# Tuning a minibinder against peptidoglycan-associated lipoprotein

The surface covered by this binder was a stretch of β-sheet, a neighboring helix and an aromatic-rich loop on peptidoglycan-associated lipoprotein from unclassified Acidobacteriota. The 63-residue minibinder lay across it with two helices. All structures and changes in binding were computed, not measured.

Target sequence: MTAARRGFLMMALVSSMAVLACAKKAAPVARPMPPPAPTTTPTTAPRPPAPPEPVAAPTVVPPEPVREDAITSASLDDLNRNSPLKPVFFALDSDVLSAEAQKALDDAAALLKRYPSWAVTLEGHCDERGTAEYNLALGERRAVAARAYLVSVGIPADRLRTVSYGKEFPFDPGHDDAAWAKNRRAHFVVTAK

Starting binder: DIRSLEREARERILKRIWRIILRRARRIMRRFERRGNPEAAKKKREKLRRFLRRVHRIMMKLV

Here is the predicted structure of the unmutated complex.
């Protein structure tokens, strides 16, 4: 189904809901600003301070431009190369969010609230043990669990997508416990700033 | 709802296609890793990562 057809269907649905909602009196009276009285606002001149107070310390003159965060100015490639969104790690065969995983997700949520234009994809990964089909499903459950947590703490769902790589594209190609621990993850990719 | 059933069917098809794509990418990476040039394997892995991310974004527009 093309994007144009989806857009048309969404606009048709919105139009139908608006018609149903208009069954009530809906008079958005353009609330005119009350016309200013034809009189000028009476402005009592403030009494001039007729002794000037002693010289106050001079105020710092116009603020320096606010320094941009390195995060705000980085390209998507640079941002994802040294991402402030840390991966979420999992135990073997598990999609349960540990306390450490929840802390990483809380930190990610804070960043996503600070930068509301960001969209992210959560990439689910597994270590090499088990079948490809099993791990594709487990990777999806990991990405979905992380997404669901972020939604529960206030991140809009439409900013978050999921994908599973299963065991097919490991972060560490090693075959030991250390490599496997690195591969059991949900990884953030910022896809729009 | 008929739209929900159609979306579910498209998602199942796209998941099967994604699995095929991932298996091919893994085969490609294994060939590069067996050649024993770690710098070439690293560069190919990064190219494939970008390719897979682009393909997945395109597939999600079809849902």
């Amino acid at each position: 189904m093309t994007a144009a057809r989806r857009g048309f269907l969404m606009m048709a649905l919105v139009s139908s809901m608006a018609v149903l909602a208009c069954a009530k009196k809906a008079a958005p009276v353009a609330r005119p600003m009350p016309p200013p009285a034809p009189t000028t606002t009476p402005t009592t001149a403030p009494r001039p301070p007729a002794p000037p107070e002693p010289v106050a310390a001079p105020t710092v003159v116009p603020p320096e431009p606010v320094r941009e965060d390195a995060i705000t100015s980085a390209s998507l490639d640079d941002l994802n190369r040294n991402s402030p969104l840390k991966p979420v790690f999992f135990a073997l065969d598990s999609d349960v969010l540990s306390a450490e995983a929840q802390k990483a997700l809380d930190d990610a949520a804070a960043l996503l609230k600070r930068y509301p234009s960001w969209a992210v994809t959560l990439e689910g990964h597994c270590d090499e043990r088990g079948t490809a089909e099993y791990n594709l499903a487990l990777g999806e459950r990991r990405a979905v669990a992380a997404r669901a947590y972020l939604v529960s703490v206030g991140i809009p769902a439409d900013r978050l997508r999921t994908v599973s790589y299963g065991k097919e594209f490991p972060f560490d190609p090693g075959h030991d416990d250390a490599a496997w621990a690195k591969n059991r993850r949900a990884h953030f990719v910022v896809t729009a700033k | 709802d008929i739209r929900s059933l159609e979306r579910e069917a498209r998602e199942r098809i796209l998941k099967r296609i994604w699995r095929i794509i991932l298996r091919r990418a893994r085969r490609i990476m294994r060939r590069f890793e067996r050649r024993g040039n770690p710098e070439a394997a690293k560069k190919k892995r990064e190219k494939l990562r970008r390719f897979l991310r682009r393909v997945h974004r395109i597939m999600m527009k079809l849902v």

Each candidate was built on the best design so far, called the parent sequence. Residues belong to the binder unless labeled as the target's.

## 1. R45E and R53K

Both substitutions were in helix 2, where R45 rested against target F169, and R53 formed a salt bridge with target E123 while touching target V189. The computed result was far weaker binding. No reliable pose emerged, so the contacts could not explain the loss.

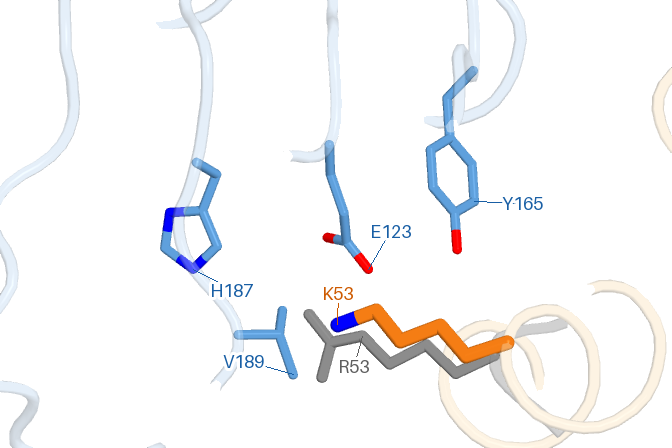
R53K near target E123, Y165, H187 and V189, with the old side chain gray, the new one orange and target residues blue. These views use one predicted model apiece and draw its polar contacts as dashes; the text follows the consensus of the predictions, so the two can differ.

## 2. R53S, H56Y and V63A

R53 paired with target E123, H56 lay against target V163, and the terminal V63 had no stable partner. This candidate was predicted to show far weaker binding than the parent sequence. The binder moved, with Y56 still on target V163 and the S53 backbone hydrogen-bonding to target Y165. Serine cannot replace arginine's charge or reach, a plausible part of the cost.

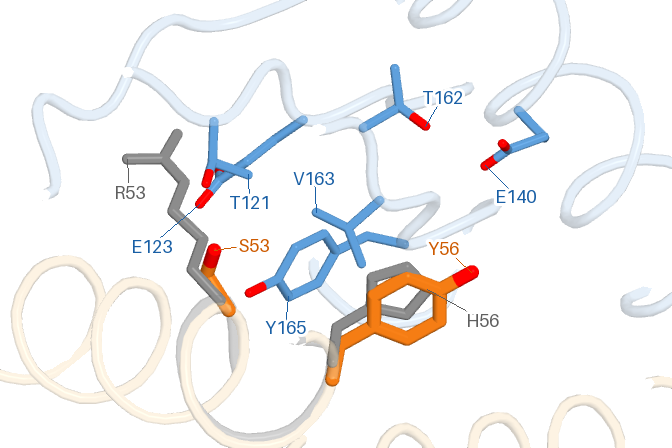
R53S and H56Y near target T121, E123, V163 and Y165.

## 3. R23F, K42E and R50P

R23 in helix 1 only grazed target E168, while K42 and R50 in helix 2 made no lasting contact. Following these substitutions, the modeled complex showed improved binding, and all three were carried forward. F23 packed against target E168, perhaps covering its aliphatic stem. E42 and P50 stayed off the interface, and proline usually strains a helix, but no substitution was tested alone.

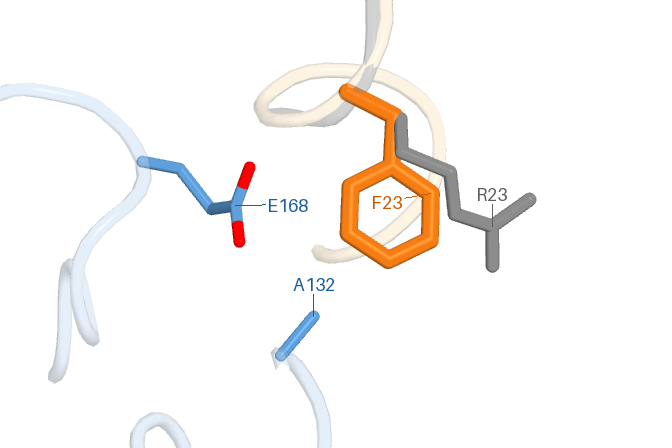
R23F beside target A132 and E168.

## 4. R10E, R45W and L62Q

R10 sat near the like-charged target R6, R45 touched target F169 and P173, and L62 touched target R6 and L9. These substitutions were expected to make binding much weaker. In a shifted pose, W45 kept only target F169, R49 lost that ring, and Q62 moved to target T121 and R161. Lost packing may have outweighed any relief of repulsion by E10.

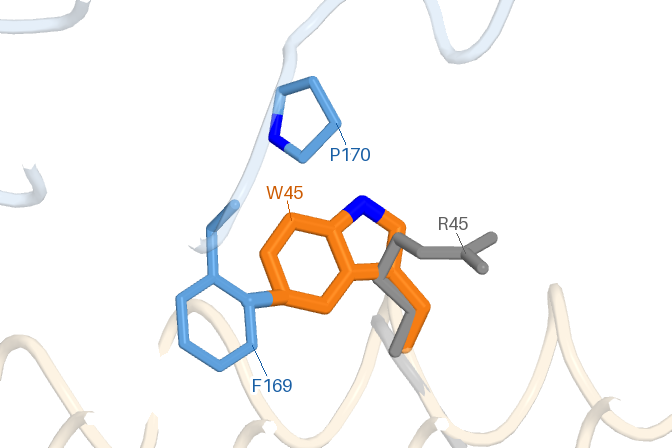
R45W beside target F169 and P170.

## 5. K47W, L48M and R49W

In helix 2, L48 and R49 both leaned on target F169, whereas K47 had no partner. The predictions left this candidate less able to bind. M48 retained its contact and W49 spread over target H125, Y165, F169, P170 and F171, but R45 lost target F169 and P173. The bulky indole may have gained surface by displacing its neighbor.

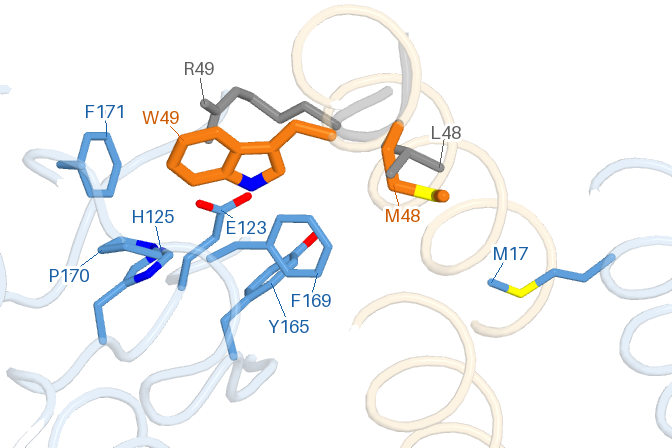
R49W and L48M near target H125, Y165, F169, P170 and F171.

## 6. R26W, N37M and R45M

R26 in helix 1 touched target E168 and hydrogen-bonded to the target K167 backbone. R45 lay on target F169 and P173, and loop residue N37 was free. Computationally, this candidate compared very unfavorably with the parent sequence. W26 and M45 preserved the packing, but the hydrogen bond disappeared and L22 left target E168. Hydrophobic contact alone apparently did not replace these arginines.

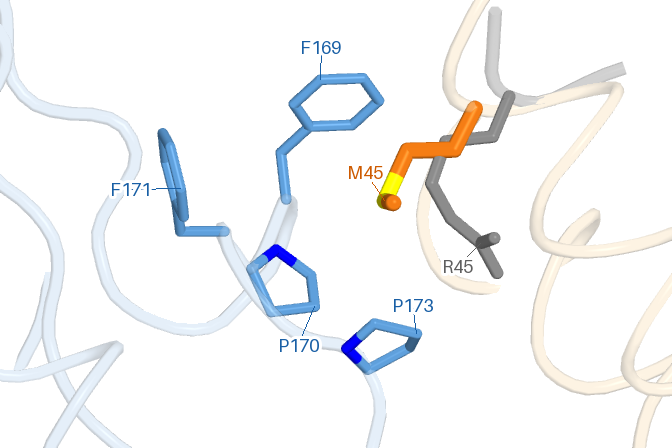
R45M near target F169, P170, F171 and P173.

## 7. F23W, L52F and V55A

F23 touched target E168, L52 nestled against target Y165 and F169, and V55 lacked a stable contact. The calculation gave much weaker binding. W23 lost its partner and F52 lost target Y165, although A55 reached target V14. The larger side chains probably fitted poorly against the target loop and pushed the binder aside.

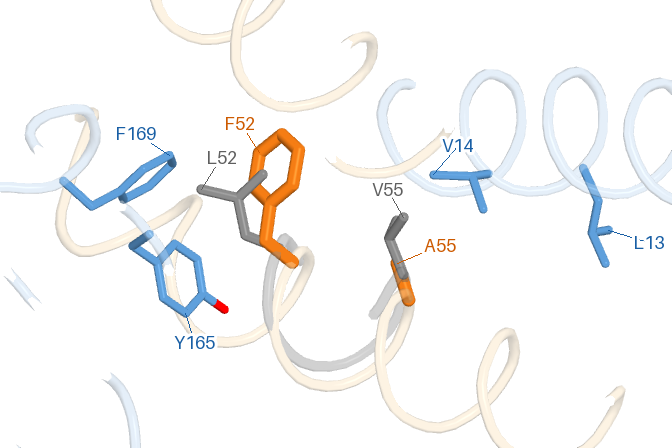
L52F and V55A near target L13, V14, Y165 and F169.

## 8. E39I, K44L and R45I

Of these helix 2 positions, only R45 engaged the target, at its F169 and P173. Binding was expected to be weaker than with the parent sequence. I45 merely brushed target F169 and P170, and R49 slipped off target F169. A short, branched side chain may lack the reach needed here.

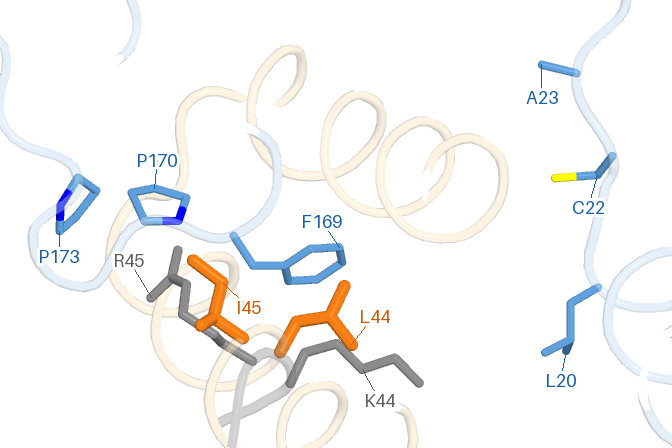
R45I and K44L with target L20, F169, P170 and P173.

## 9. R19K, L22V and R53M

In helix 1, R19 touched target L136 and L22 touched target Y165 and E168, while R53 in helix 2 paired with target E123. After these substitutions, predicted binding was severely impaired. There was no dependable pose to interpret, though lysine, serine and methionine at position 53 had now all accompanied large losses, suggesting a need for arginine itself.

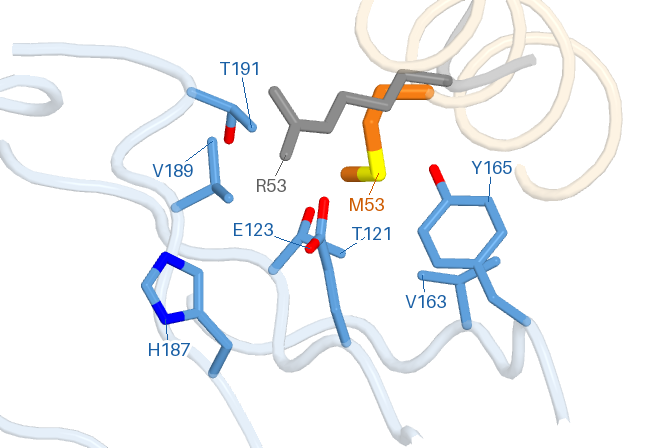
R53M near target E123, Y165, H187 and V189.

## 10. I20W, R26K and I28A

Along helix 1, I20 touched target M17, R26 held target E168 and the target K167 backbone, and I28 was unengaged. Together the substitutions were predicted to weaken binding. W20 stayed on target M17, A28 met target A21, and K26 formed a salt bridge with target E168. As with tryptophan at 26, the backbone hydrogen bond vanished, which may have mattered.

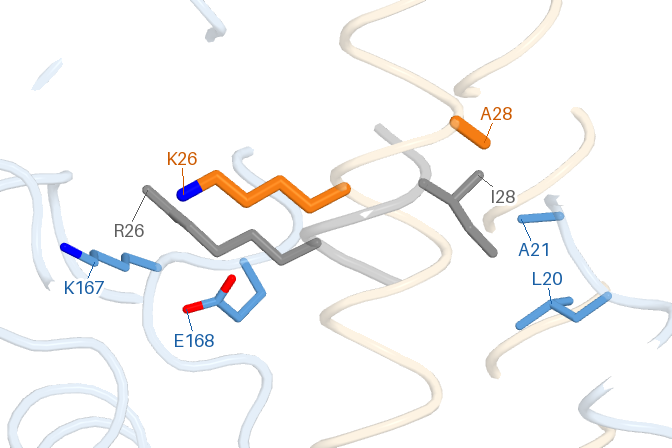
R26K and I28A near target L20, A21, K167 and E168.

## 11. W18F, N37S and E42K

W18 in helix 1 covered target V163 and Y165 and hydrogen-bonded to the target S164 backbone. N37 and E42 had no partners. The model left this candidate about as able to bind as the parent sequence, which was retained. F18 kept the packing without the hydrogen bond, suggesting that the ring mattered more, although a new salt bridge from K15 to target E140 could have compensated.

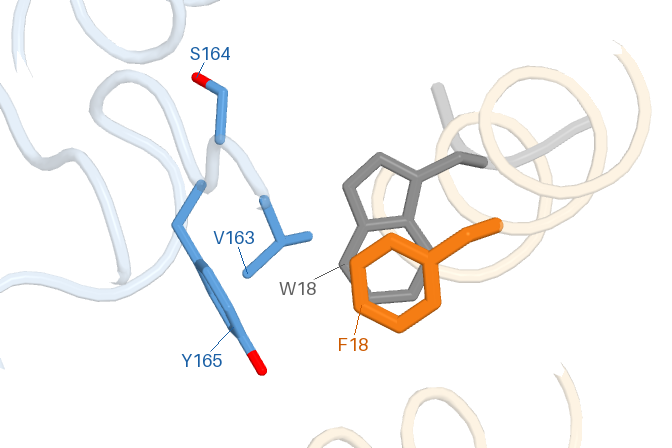
W18F beside target V163, S164 and Y165.

## 12. R3A, R7E and R24A

None of these helix 1 arginines contacted the target consistently. In the computation, this candidate bound less favorably than the parent sequence. The pose moved, but the replacements found no partners either, so direct contacts did not explain the decline.

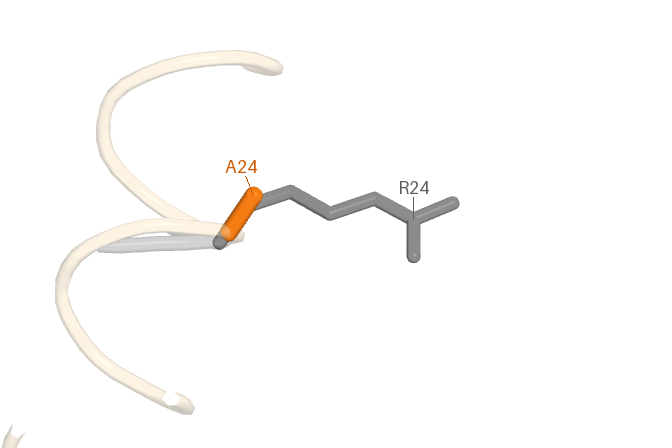
R24A, with no target residue near enough to draw.

## 13. M29V and H56F

M29 in helix 1 skimmed target F169, and H56 in helix 2 rested on target V163. The prediction was tighter binding, and this became the parent sequence. V29 settled against target F169, while F56 spanned target T121 and V163. K15 also gained a salt bridge to target E140 and hydrogen bonds to target T162. A nonpolar ring probably suited this patch of sheet better than histidine, though the two substitutions were not separated.

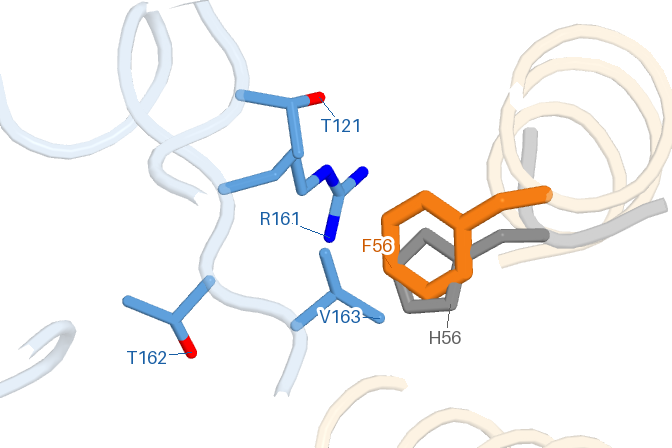
H56F near target T121, R161, T162 and V163.

## 14. L14W, R49V and V55M

R49 now hydrogen-bonded to the backbone of target F169 and P170, while L14 and V55 were unengaged. This candidate was predicted to show weaker binding than the parent sequence. W14 and M55 reached target M10 and L13, respectively, but V49 offered only packing on target F169, and R26 lost its salt bridge to target E168. The added hydrophobic contact apparently did not repay the polar losses.

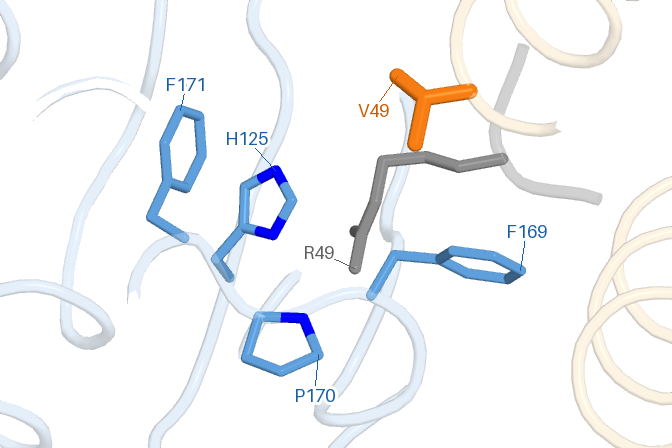
R49V near target H125, F169, P170 and F171.

## 15. F51W and M60Q

In helix 2, M60 lay along target R161 and F51 had no regular partner. With these substitutions, modeled binding was essentially unchanged, and neither was kept. Q60 retained the packing and added a hydrogen bond to target R161, while K15 lost its bonds to target T162, possibly an even trade.

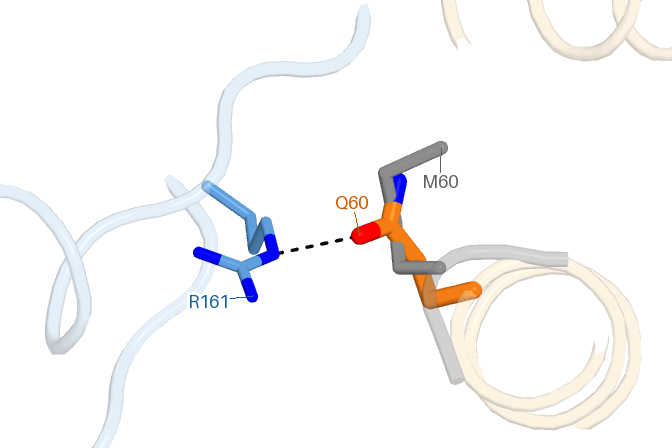
M60Q beside target R161.

## 16. I21L, F56Y and R57E

F56 covered target T121 and V163, R57 touched target T191, and I21 was free. These substitutions were expected to weaken binding greatly. Y56 hydrogen-bonded to the target T162 backbone, which K15 released, and E57 scarcely reached target T191. F23 and V29 also left the target loop. Both candidates with Y56 fared badly, so its hydroxyl may have disturbed the fit, but each carried other substitutions.

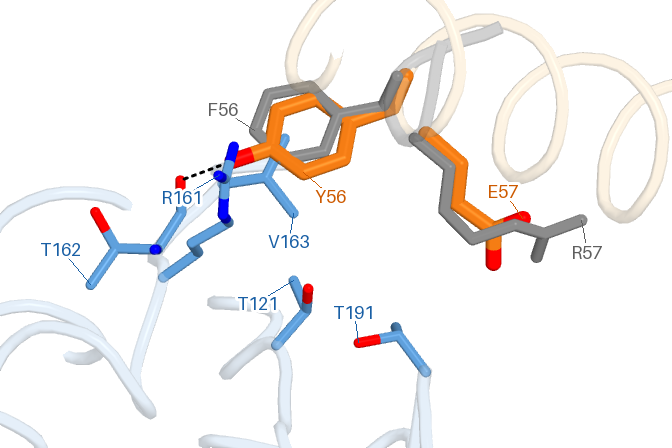
F56Y and R57E near target T121, T162, V163 and T191.

## 17. R7E, W18F and R57V

R7 had no partner, W18 engaged target V163, S164 and Y165, and R57 lay against target T191. The predictions left this binder better able to bind, and all three substitutions were carried forward. F18 kept the aromatic packing, V57 stayed on target T191, and F23 gained target L136, although V29 lost target F169. R7E and W18F had appeared earlier without a gain, so compact valine against threonine was a tempting explanation, but the backgrounds differed.

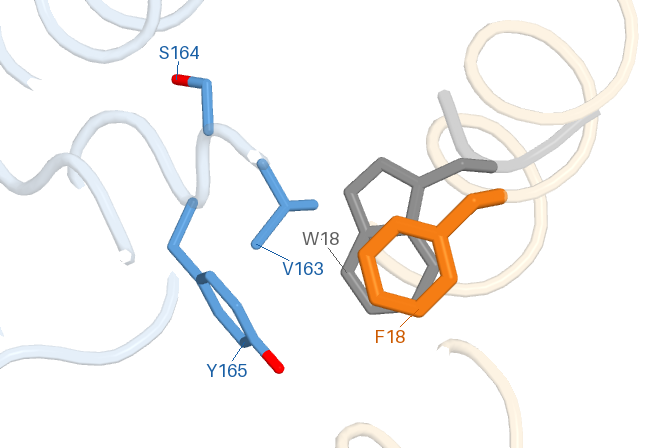
W18F with target V163, S164 and Y165.

## 18. F56H, L62F and V63A

F56 spanned target T121 and V163, L62 sat among target R6, L9 and M10, and V63 grazed target R161. Computationally, this candidate compared unfavorably with the parent sequence. H56 lost target T121, F62 lost target L9, and the polar links from E11 to target R161 and from K15 to target T162 broke. This again suggested a preference for phenylalanine at 56, without isolating it.

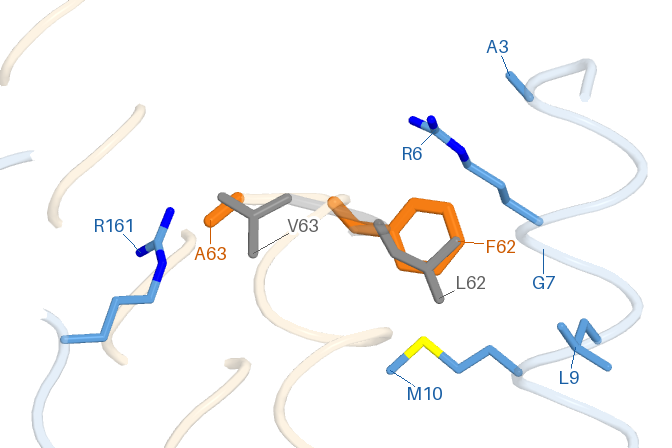
L62F and V63A near target R6, L9, M10 and R161.

## The resulting design and the target's preferences

Candidate 17 was the best overall, with far better predicted binding than the starting binder and a confidently modeled interface. It carried R7E, W18F, R23F, M29V, K42E, R50P, H56F and R57V.

Final sequence: DIRSLEEEARERILKRIFRIILFRARRIVRRFERRGNPEAAEKKREKLRPFLRRVFVIMMKLV

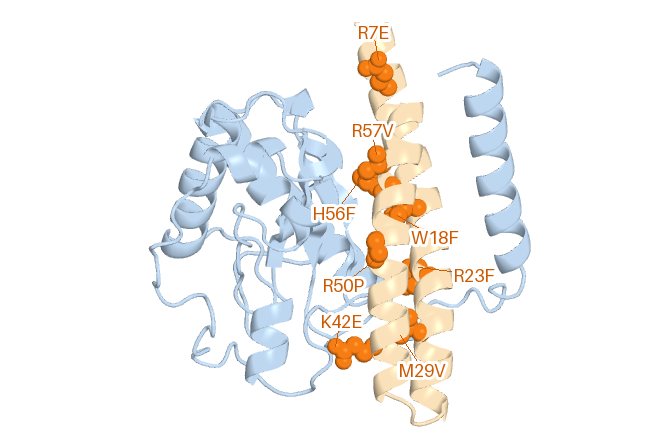
The final complex, with the target pale blue, the binder pale orange and side chains that differ from the start as orange spheres.

The predictions favored a closely fitted nonpolar center. F18 and F56 covered target V163, while L22, L48 and L52 gathered around target F169, with L22 and L52 also meeting target Y165. At the edges, F23 lay against target A132, L136 and E168, V57 against target T191, and L62 against the target's N-terminal helix.

Around that center, they favored long, charged side chains with specific partners: R53 for target E123, R26 for target E168, K15 for target E140 and T162, and E11 for target R161. Arginine was also preferred at 45 and 49, for packing and backbone hydrogen bonding, respectively, at target F169 and P170.

They disfavored every candidate that replaced R26, R45, R49 or R53, as well as those with tyrosine at 56 or with tryptophan at 23 and phenylalanine at 52. Because substitutions came in groups, these preferences remained inferences, but added bulk repeatedly failed to improve predicted binding when existing contacts were lost along the way.